Interviewer: We start with an 81-residue minibinder against an alphaproteobacterial C-type cytochrome related to methanol metabolism.

The target: MAKEVKTPDGCITQEGAEFKDGKWVLPDGTPTFRVCKKDNNIVVDWATYNGYRRYHGECHVCHGPNGLGSTYAPALAESLKNMDYGTFLGVVASGRVRDAAGTKFVMPAFGDNKNVMCFINDLYVYLKARGDALPAGQLGGRNRDEKPEEAKAEEKACLGS

The starting binder: QLSPSELSDRAYKRILIRILVPLIGAPPEKFANMSAKELIKLIRRYVRWASRNGGPFAGYKVPEVEDDNDEEMEELLRRIR

In silico complex, binder last:
């Protein structure tokens, strides 16, 4: 697992991260985040912001009988501190079942859901950032970099629109 | 020239292969002739097999997958790795 580093311009990312084709990536191609503090504001890279939006749009639909599903994001973000990228991809695509305190938590298999899988890397970097660098809170237009042209093209290609 | 649907399927399949390469430890060309549907099923079967046979998925409860067969998975792994 790559170490977090602080950049001279006040950002937190992972060691060795480079910006390629509109994304922050590690030397092995694993996607990563960039979380910056500018003028008392948090600014994240586009992939991290888009992962935030997609998580709340797709992952909030799943819930347990007593509302414990609203805590799925914090639990998964903490699990990612010790979960490699390949394991994350496998879990999202295949689903997972857990029991806690008499309540059954079910993560459905998302492997055939394009609205999840087309953004699986964005979901990964958002959740990784939440575990490592990004405080809890809402993100909006003031909290993110501009959407790269590469991200627009990939989204259109994957979703077929 | 590829249609928008064909481009979407190609892009989606690329994501699925990127999952399978590090997950299984096989080169990407081993998956090139599989459809997206077949790739999704393979991911799920492998994760379920791995959850029962050790490794990073040990202890995970993974939903049932159709035609789940340990001997077939093990033979596949011998062939593609």
């Amino acid at each position: 697992m790559a170490k977090e580093v602080k950049t001279p311009d006040g950002c937190i990312t992972q060691e060795g991260a480079e910006f390629k084709d509109g994304k922050w990536v590690l030397p092995d191609g694993t996607p990563t985040f960039r979380v910056c503090k500018k003028d008392n504001n948090i600014v994240v890279d586009w992939a991290t912001y888009n992962g935030y939006r997609r998580y709340h749009g797709e992952c909030h639909v799943c819930h347990g009988p007593n509302g414990l599903g609203s805590t799925y994001a914090p639990a998964l973000a903490e699990s990612l501190k010790n979960m490699d990228y390949g394991t994350f991809l496998g879990v999202v695509a295949s689903g997972r079942v857990r029991d806690a305190a008499g309540t059954k938590f079910v993560m459905p298999a998302f492997g055939d859901n394009k609205n999840v899988m087309c953004f699986i890397n964005d979901l990964y970097v958002y959740l990784k950032a939440r575990g490592d660098a990004l405080p809890a809170g809402q993100l909006g237009g003031r909290n993110r970099d501009e959407k790269p042209e590469e991200a627009k093209a990939e989204e259109k290609a994957c979703l077929g629109s | 020239q590829l249609s928008p649907s064909e481009l979407s399927d190609r892009a989606y399949k690329r994501i699925l292969i990127r999952i399978l390469v590090p997950l299984i430890g096989a080169p990407p060309e081993k998956f090139a002739n599989m459809s997206a549907k077949e790739l999704i099923k393979l991911i799920r079967r492998y994760v379920r097999w791995a959850s029962r046979n050790g490794g990073p998925f040990a202890g995970y409860k993974v939903p049932e997958v159709e035609d789940d067969n340990d001997e077939e998975m093990e033979e596949l792994l011998r062939r593609i790795r």

How does it sit?

Designer: Its first helix runs past the target's Leu89, Lys114, Met117 and Cys158. Its third helix meets target Gly90, Ser94 and Gly111, and the following loop covers the target from Thr87 to Val97. Every structure and change in binding here is a computed prediction, with no laboratory measurement behind it.

Interviewer: Binder Phe57 lies against target Thr87, Gly90 and Val91, while binder Lys61 pairs its backbone with target Val97. Do Phe57Tyr and Lys61Trp together weaken or strengthen the association?

Designer: They are predicted to weaken it, so the start remains the incumbent, our best design so far. No reliable pose emerges. The added hydroxyl or the bulky tryptophan may fit badly, but I can't separate them.

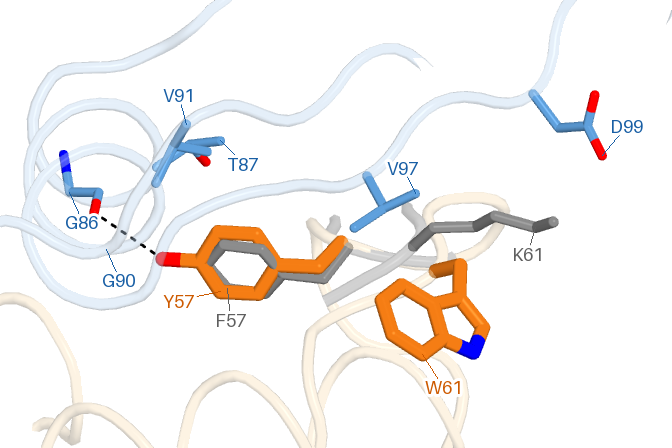
Phe57Tyr and Lys61Trp near target Thr87, Gly90, Val91 and Val97, with old side chains gray, new ones orange and target residues blue. The close-ups each come from a single predicted structure, whose polar contacts are dashed; the discussion ignores those that don't recur across predictions.

Interviewer: Is the interaction likely to be reinforced by Phe57Val alone, at that same patch?

Designer: No, likely undermined severely, and the binder's placement is again uncertain. Glycine has no side chain, so target Gly90 offers a flat surface that a ring can cover. Valine is probably too short.

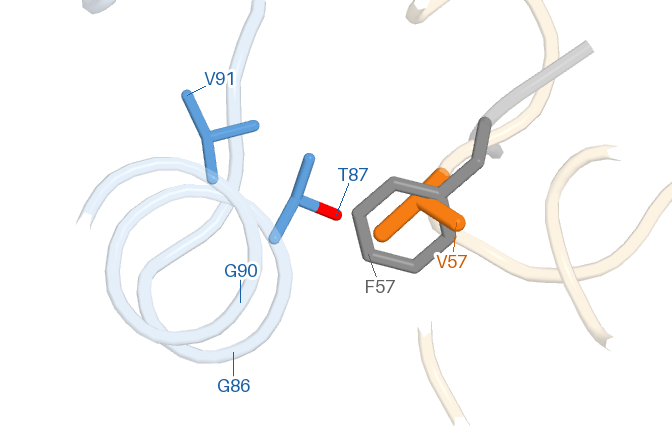
Phe57Val beside target Thr87, Gly90 and Val91.

Interviewer: Binder Tyr12 hydrogen-bonds to the backbone of target Gly111 and rests on Lys114 and Met117. How does Tyr12Leu look for binding?

Designer: Unremarkable, with predicted binding about unchanged, so tyrosine stays. Leucine keeps only the contact with target Lys114, which suggests the hydrogen bond is dispensable.

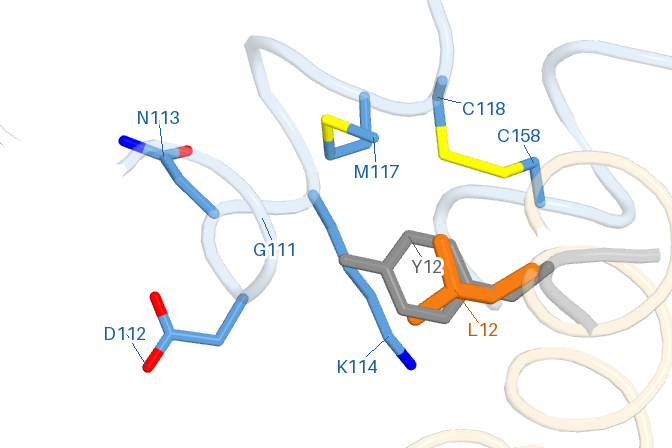
Tyr12Leu with target Gly111, Lys114 and Met117.

Interviewer: Binder Ala11 touches target Ala157 and Cys158, and binder Ile15 grazes target Met117, Cys118, Ile120 and Cys158. True or false: Ala11Leu with Ile15Arg would cost some binding.

Designer: True, the prediction is a loss, with no dependable pose. Arginine may bring an unpartnered charge into a nonpolar patch, though this round doesn't isolate it.

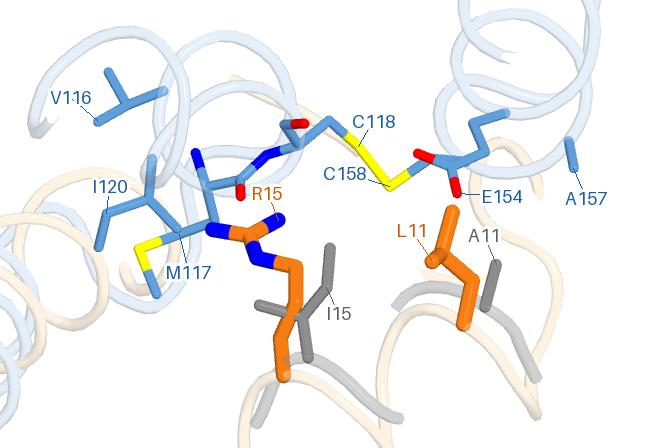
Ala11Leu and Ile15Arg, overlaid on the earlier design's pose, near target Met117, Cys118, Ala157 and Cys158.

Interviewer: Binder Leu16 brushes target Gly111 and Met117, and binder Leu23 brushes target Gly86. Were the binder to carry Leu16Val and Leu23Asp, how would it fare?

Designer: Likely worse than the incumbent, and it finds no convincing position. Such light contacts explain little. Valine and aspartate both favor helices less than leucine does, so the first helix itself may suffer.

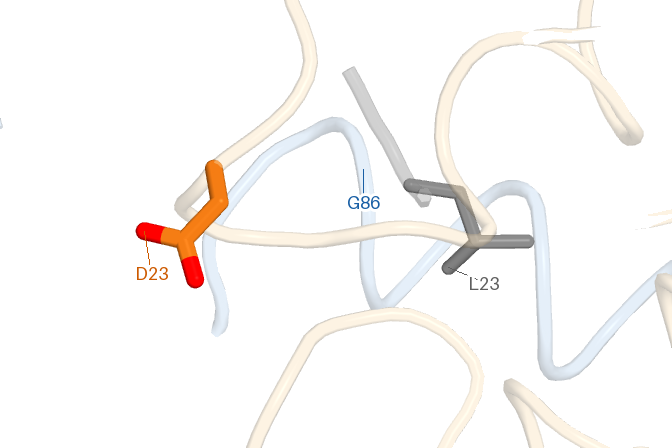
Leu23Asp, overlaid on the earlier design's pose, beside target Gly86.

Interviewer: Binder Pro22, in the first helix, has no lasting contact with the target. Is binding enhanced by Pro22Arg?

Designer: Yes, greatly enhanced in the prediction, and this becomes the incumbent. Arginine forms a salt bridge with target Asp28, hydrogen-bonds to Thr30 and lies against Tyr85 and Leu89. Binder Leu23 also settles onto target Gly86. The gain could come from the new contact surface or from relieving the helix of a proline, which cannot donate a backbone hydrogen bond.

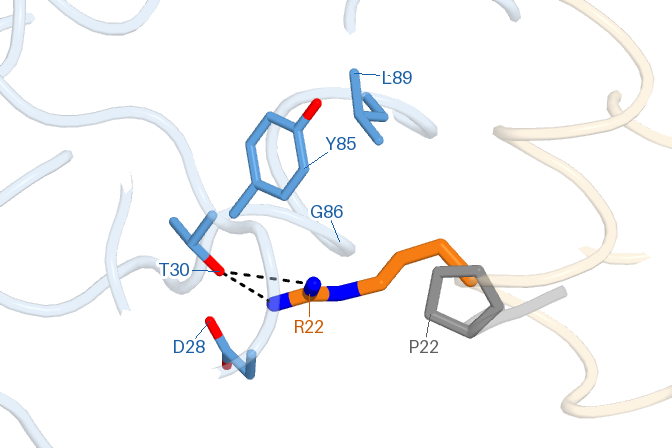
Pro22Arg with target Asp28, Thr30, Tyr85 and Leu89.

Interviewer: In this incumbent, binder Ser8 hydrogen-bonds to target Lys114 and the Cys158 backbone, and binder Ala11 touches that cysteine. Do Ser8Arg and Ala11Val weaken or strengthen the association?

Designer: They weaken it, by prediction. Valine adds contact with target Ala157, but arginine gives up serine's hydrogen bonds, reaches target Gly160 and puts positive charge near Lys114. Repulsion is plausible, though unproven in a paired change.

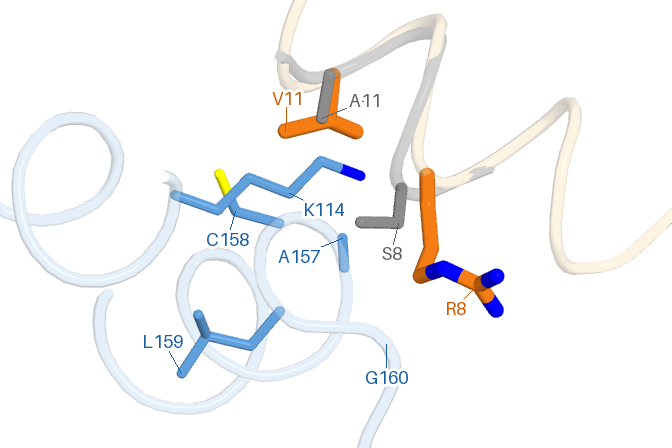
Ser8Arg and Ala11Val near target Lys114, Ala157, Cys158 and Gly160.

Interviewer: Binder Val47 sits on target Gly90 and Ser94, while binder Tyr60 covers target Met83, Thr87, Val91 and Arg96. Are Val47Gln and Tyr60Glu likely to reinforce the interaction?

Designer: No, they likely undermine it badly, leaving no trustworthy pose. Both put polar groups where a nonpolar side chain or aromatic ring fitted closely. Burying such groups is costly, so either could be responsible.

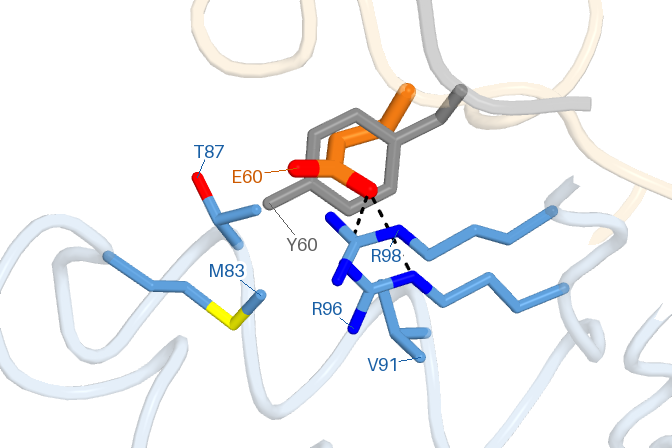
Tyr60Glu beside target Met83, Thr87, Val91 and Arg96.

Interviewer: Binder Ile43, in the third helix, only skims target Ala93 and Ser94. How does Ile43Val look?

Designer: Poor; predicted binding deteriorates. Valine skims the same residues, so the contacts don't explain it. Perhaps the missing carbon supported the binder's own packing.

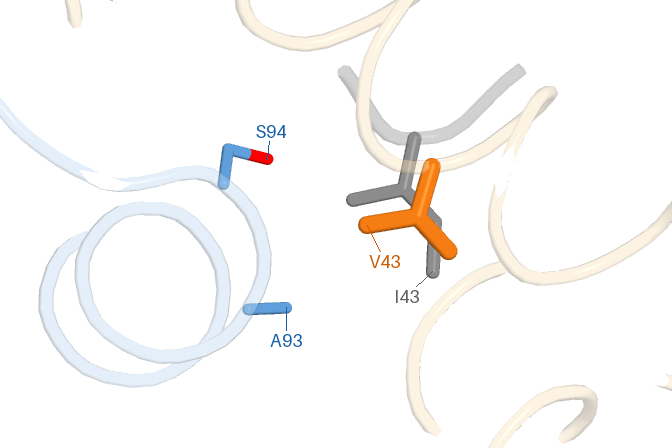
Ile43Val next to target Ala93 and Ser94.

Interviewer: Binder Leu7 grazes target Ala157, and binder Arg22 engages target Asp28, Thr30, Tyr85 and Leu89. True or false: Leu7Asn with Arg22Lys would cost binding.

Designer: False; binding is predicted to hold about level, and the incumbent stays. Asparagine remains peripheral. Lysine lies on target Tyr85, Gly86 and Leu89 without the salt bridge or hydrogen bond, hinting that those polar links are optional.

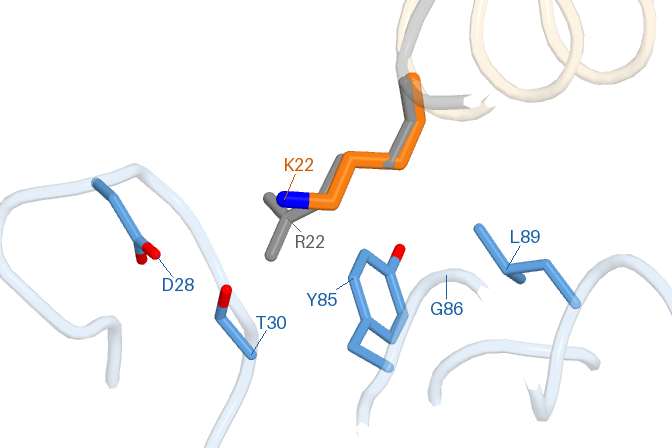
Arg22Lys with target Asp28, Thr30, Tyr85, Gly86 and Leu89.

Interviewer: Binder Ala11 touches target Cys158, and binder Ile40 rests on target Gly111 and Asp112. With Ala11Phe and Ile40Gln, how would the binder fare?

Designer: Likely on par with the incumbent, so neither is kept. Phenylalanine also reaches target Ala157, and glutamine preserves isoleucine's contacts. Both sites seem tolerant, unless opposite effects cancel.

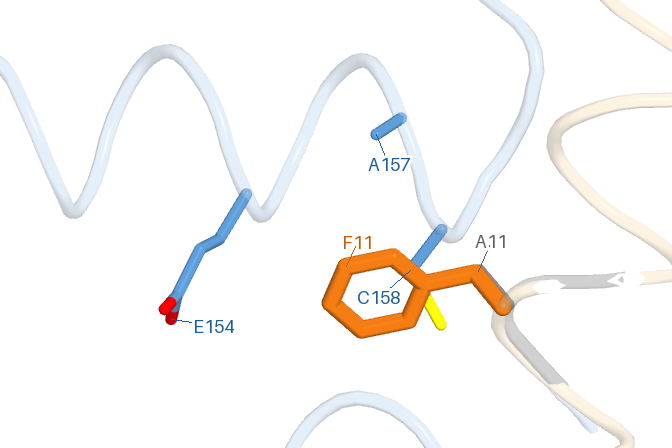
Ala11Phe near target Ala157 and Cys158.

Interviewer: Back to binder Val47, over target Gly90 and Ser94. Is binding enhanced by Val47Pro?

Designer: No, the computed binding is sharply diminished. Proline touches the same residues, but binder Ala11, Tyr12 and Leu23 lose their contacts with target Cys158, Met117 and Gly86, respectively. It probably distorts the third helix and shifts how the first one sits.

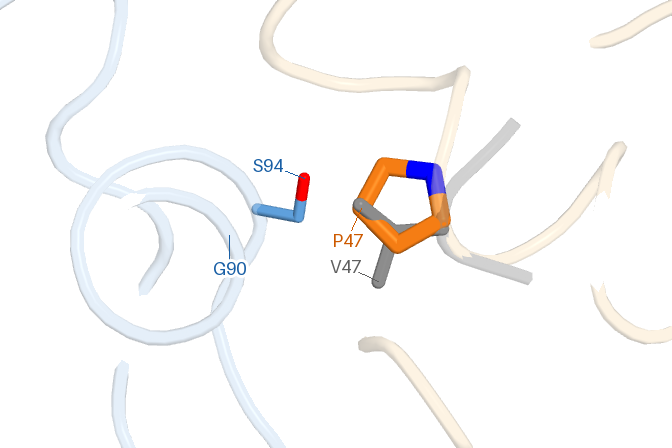
Val47Pro against target Gly90 and Ser94.

Interviewer: Binder Ile43 skims target Ala93 and Ser94, and binder Lys61 both rests on target Val97 and pairs backbones with it. Do Ile43Phe and Lys61Gly weaken or strengthen the association?

Designer: They are expected to weaken it greatly. Phenylalanine presses on target Ala93, while glycine keeps the backbone bond but loses the packing on Val97. The ring may crowd the binder's core, or glycine may loosen the loop.

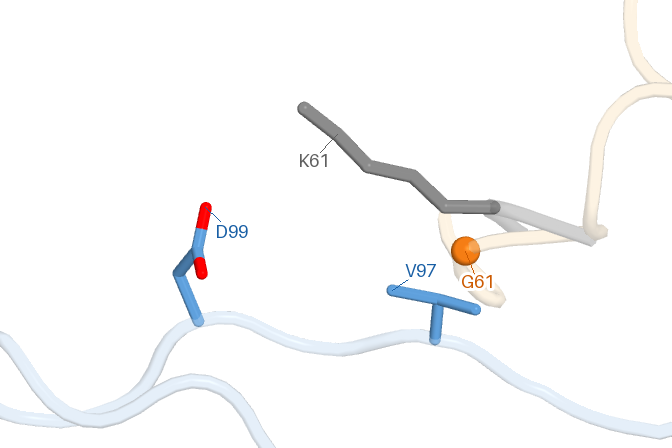
Lys61Gly near target Val97 and Asp99.

Interviewer: Binder Arg22 still links to target Asp28 and Thr30 and lies on Tyr85 and Leu89. Is Arg22Val likely to reinforce the interaction?

Designer: No, it is likely left about as is, and arginine stays. Valine keeps just the packing on target Tyr85 and Leu89. Since arginine, lysine and valine all serve, I infer that the earlier gain reflects this packing or the loss of proline, more than charge.

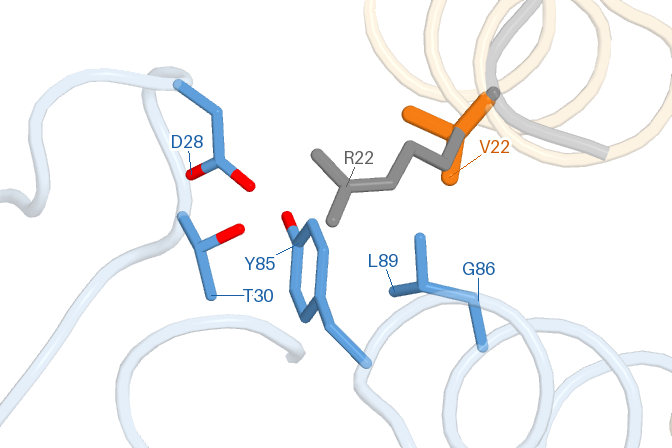
Arg22Val with target Asp28, Thr30, Tyr85 and Leu89.

Interviewer: Binder Ile40 meets target Gly111 and Asp112, and binder Pro56, in the loop, brushes target Thr87. How do Ile40Asn and Pro56Arg look?

Designer: Promising: predicted binding improves, and both enter the incumbent. Asparagine keeps the existing contacts. Arginine forms a salt bridge with target Asp84 and lies along Gly86 and Thr87. Its reach and complementary charge make an attractive explanation, but neither replacement is tested alone.

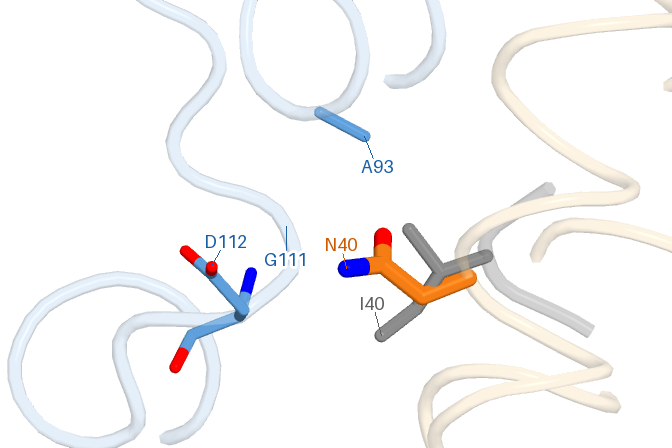
Ile40Asn near target Gly111 and Asp112.

Interviewer: Binder Ala11 touches target Cys158, and binder Val62 just reaches target Gly95. True or false: Ala11Ile with Val62Phe would cost binding.

Designer: False; it gains binding in the prediction, and both are kept. Isoleucine spans target Ala157 and Cys158, and phenylalanine covers Val91 and Ser94. Binder Asn40 gains a hydrogen bond to the target Gly111 backbone but leaves Asp112, while binder Arg22 and Val47 release target Leu89 and Ser94, respectively. Burying more nonpolar surface probably helps, though I can't divide the credit.

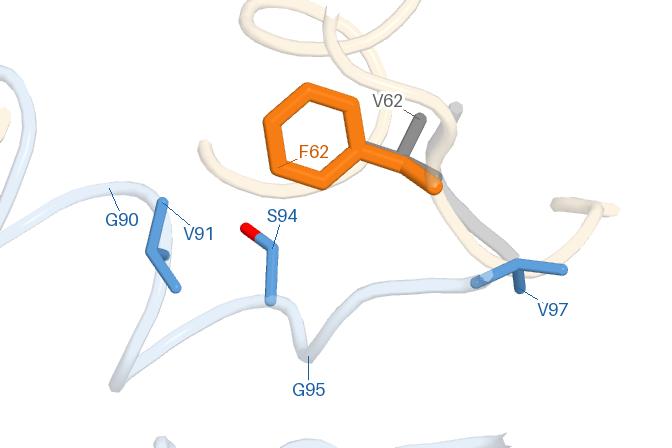
Val62Phe beside target Val91, Ser94 and Gly95.

Interviewer: Which design comes out best overall?

Designer: This one, carrying Ala11Ile, Pro22Arg, Ile40Asn, Pro56Arg and Val62Phe. It is predicted to bind far better than the start, with a confidently modelled interface.

Its sequence: QLSPSELSDRIYKRILIRILVRLIGAPPEKFANMSAKELNKLIRRYVRWASRNGGRFAGYKFPEVEDDNDEEMEELLRRIR

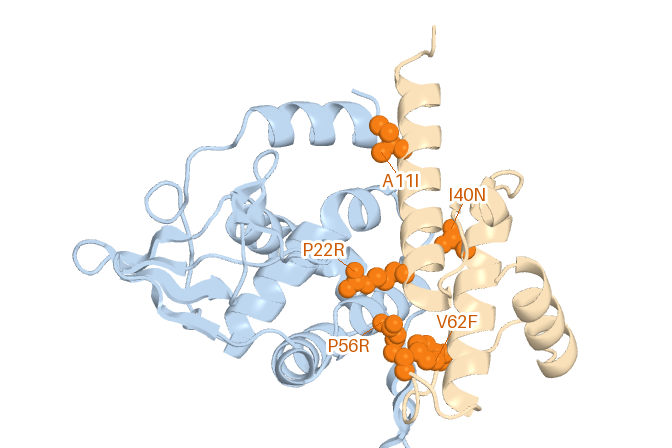
The whole final complex, with the target pale blue, the binder pale orange and side chains that differ from the start as orange spheres.

Interviewer: What does this target want from a binder?

Designer: The predictions favor broad coverage of the target surface from Met83 to Val97. On the binder, that means phenylalanine at 57, supported by aromatic rings at 60 and 62, valine at 47 and isoleucine at 43. Binder Lys61 pairs with target Val97 and, in the final design, forms a salt bridge with Asp99, while binder Arg56 complements target Asp84.

Along the first helix, they favor replacing the proline at 22 with a side chain that can lie on target Tyr85, charged or not. Binder Ser8 and Asp9 supply polar partners for target Lys114, and nonpolar residues at 11, 15, 19 and 23 extend the packing. Positions 11, 12 and 40 appear to allow some variety.

The clearest things to avoid are proline at binder position 22 or 47 and shrinking Phe57 or Ile43. With less certainty, because they come from paired replacements, the predictions also disfavor positive charge facing target Lys114, charged residues at binder positions 15, 23 and 60, and glycine or tryptophan at 61.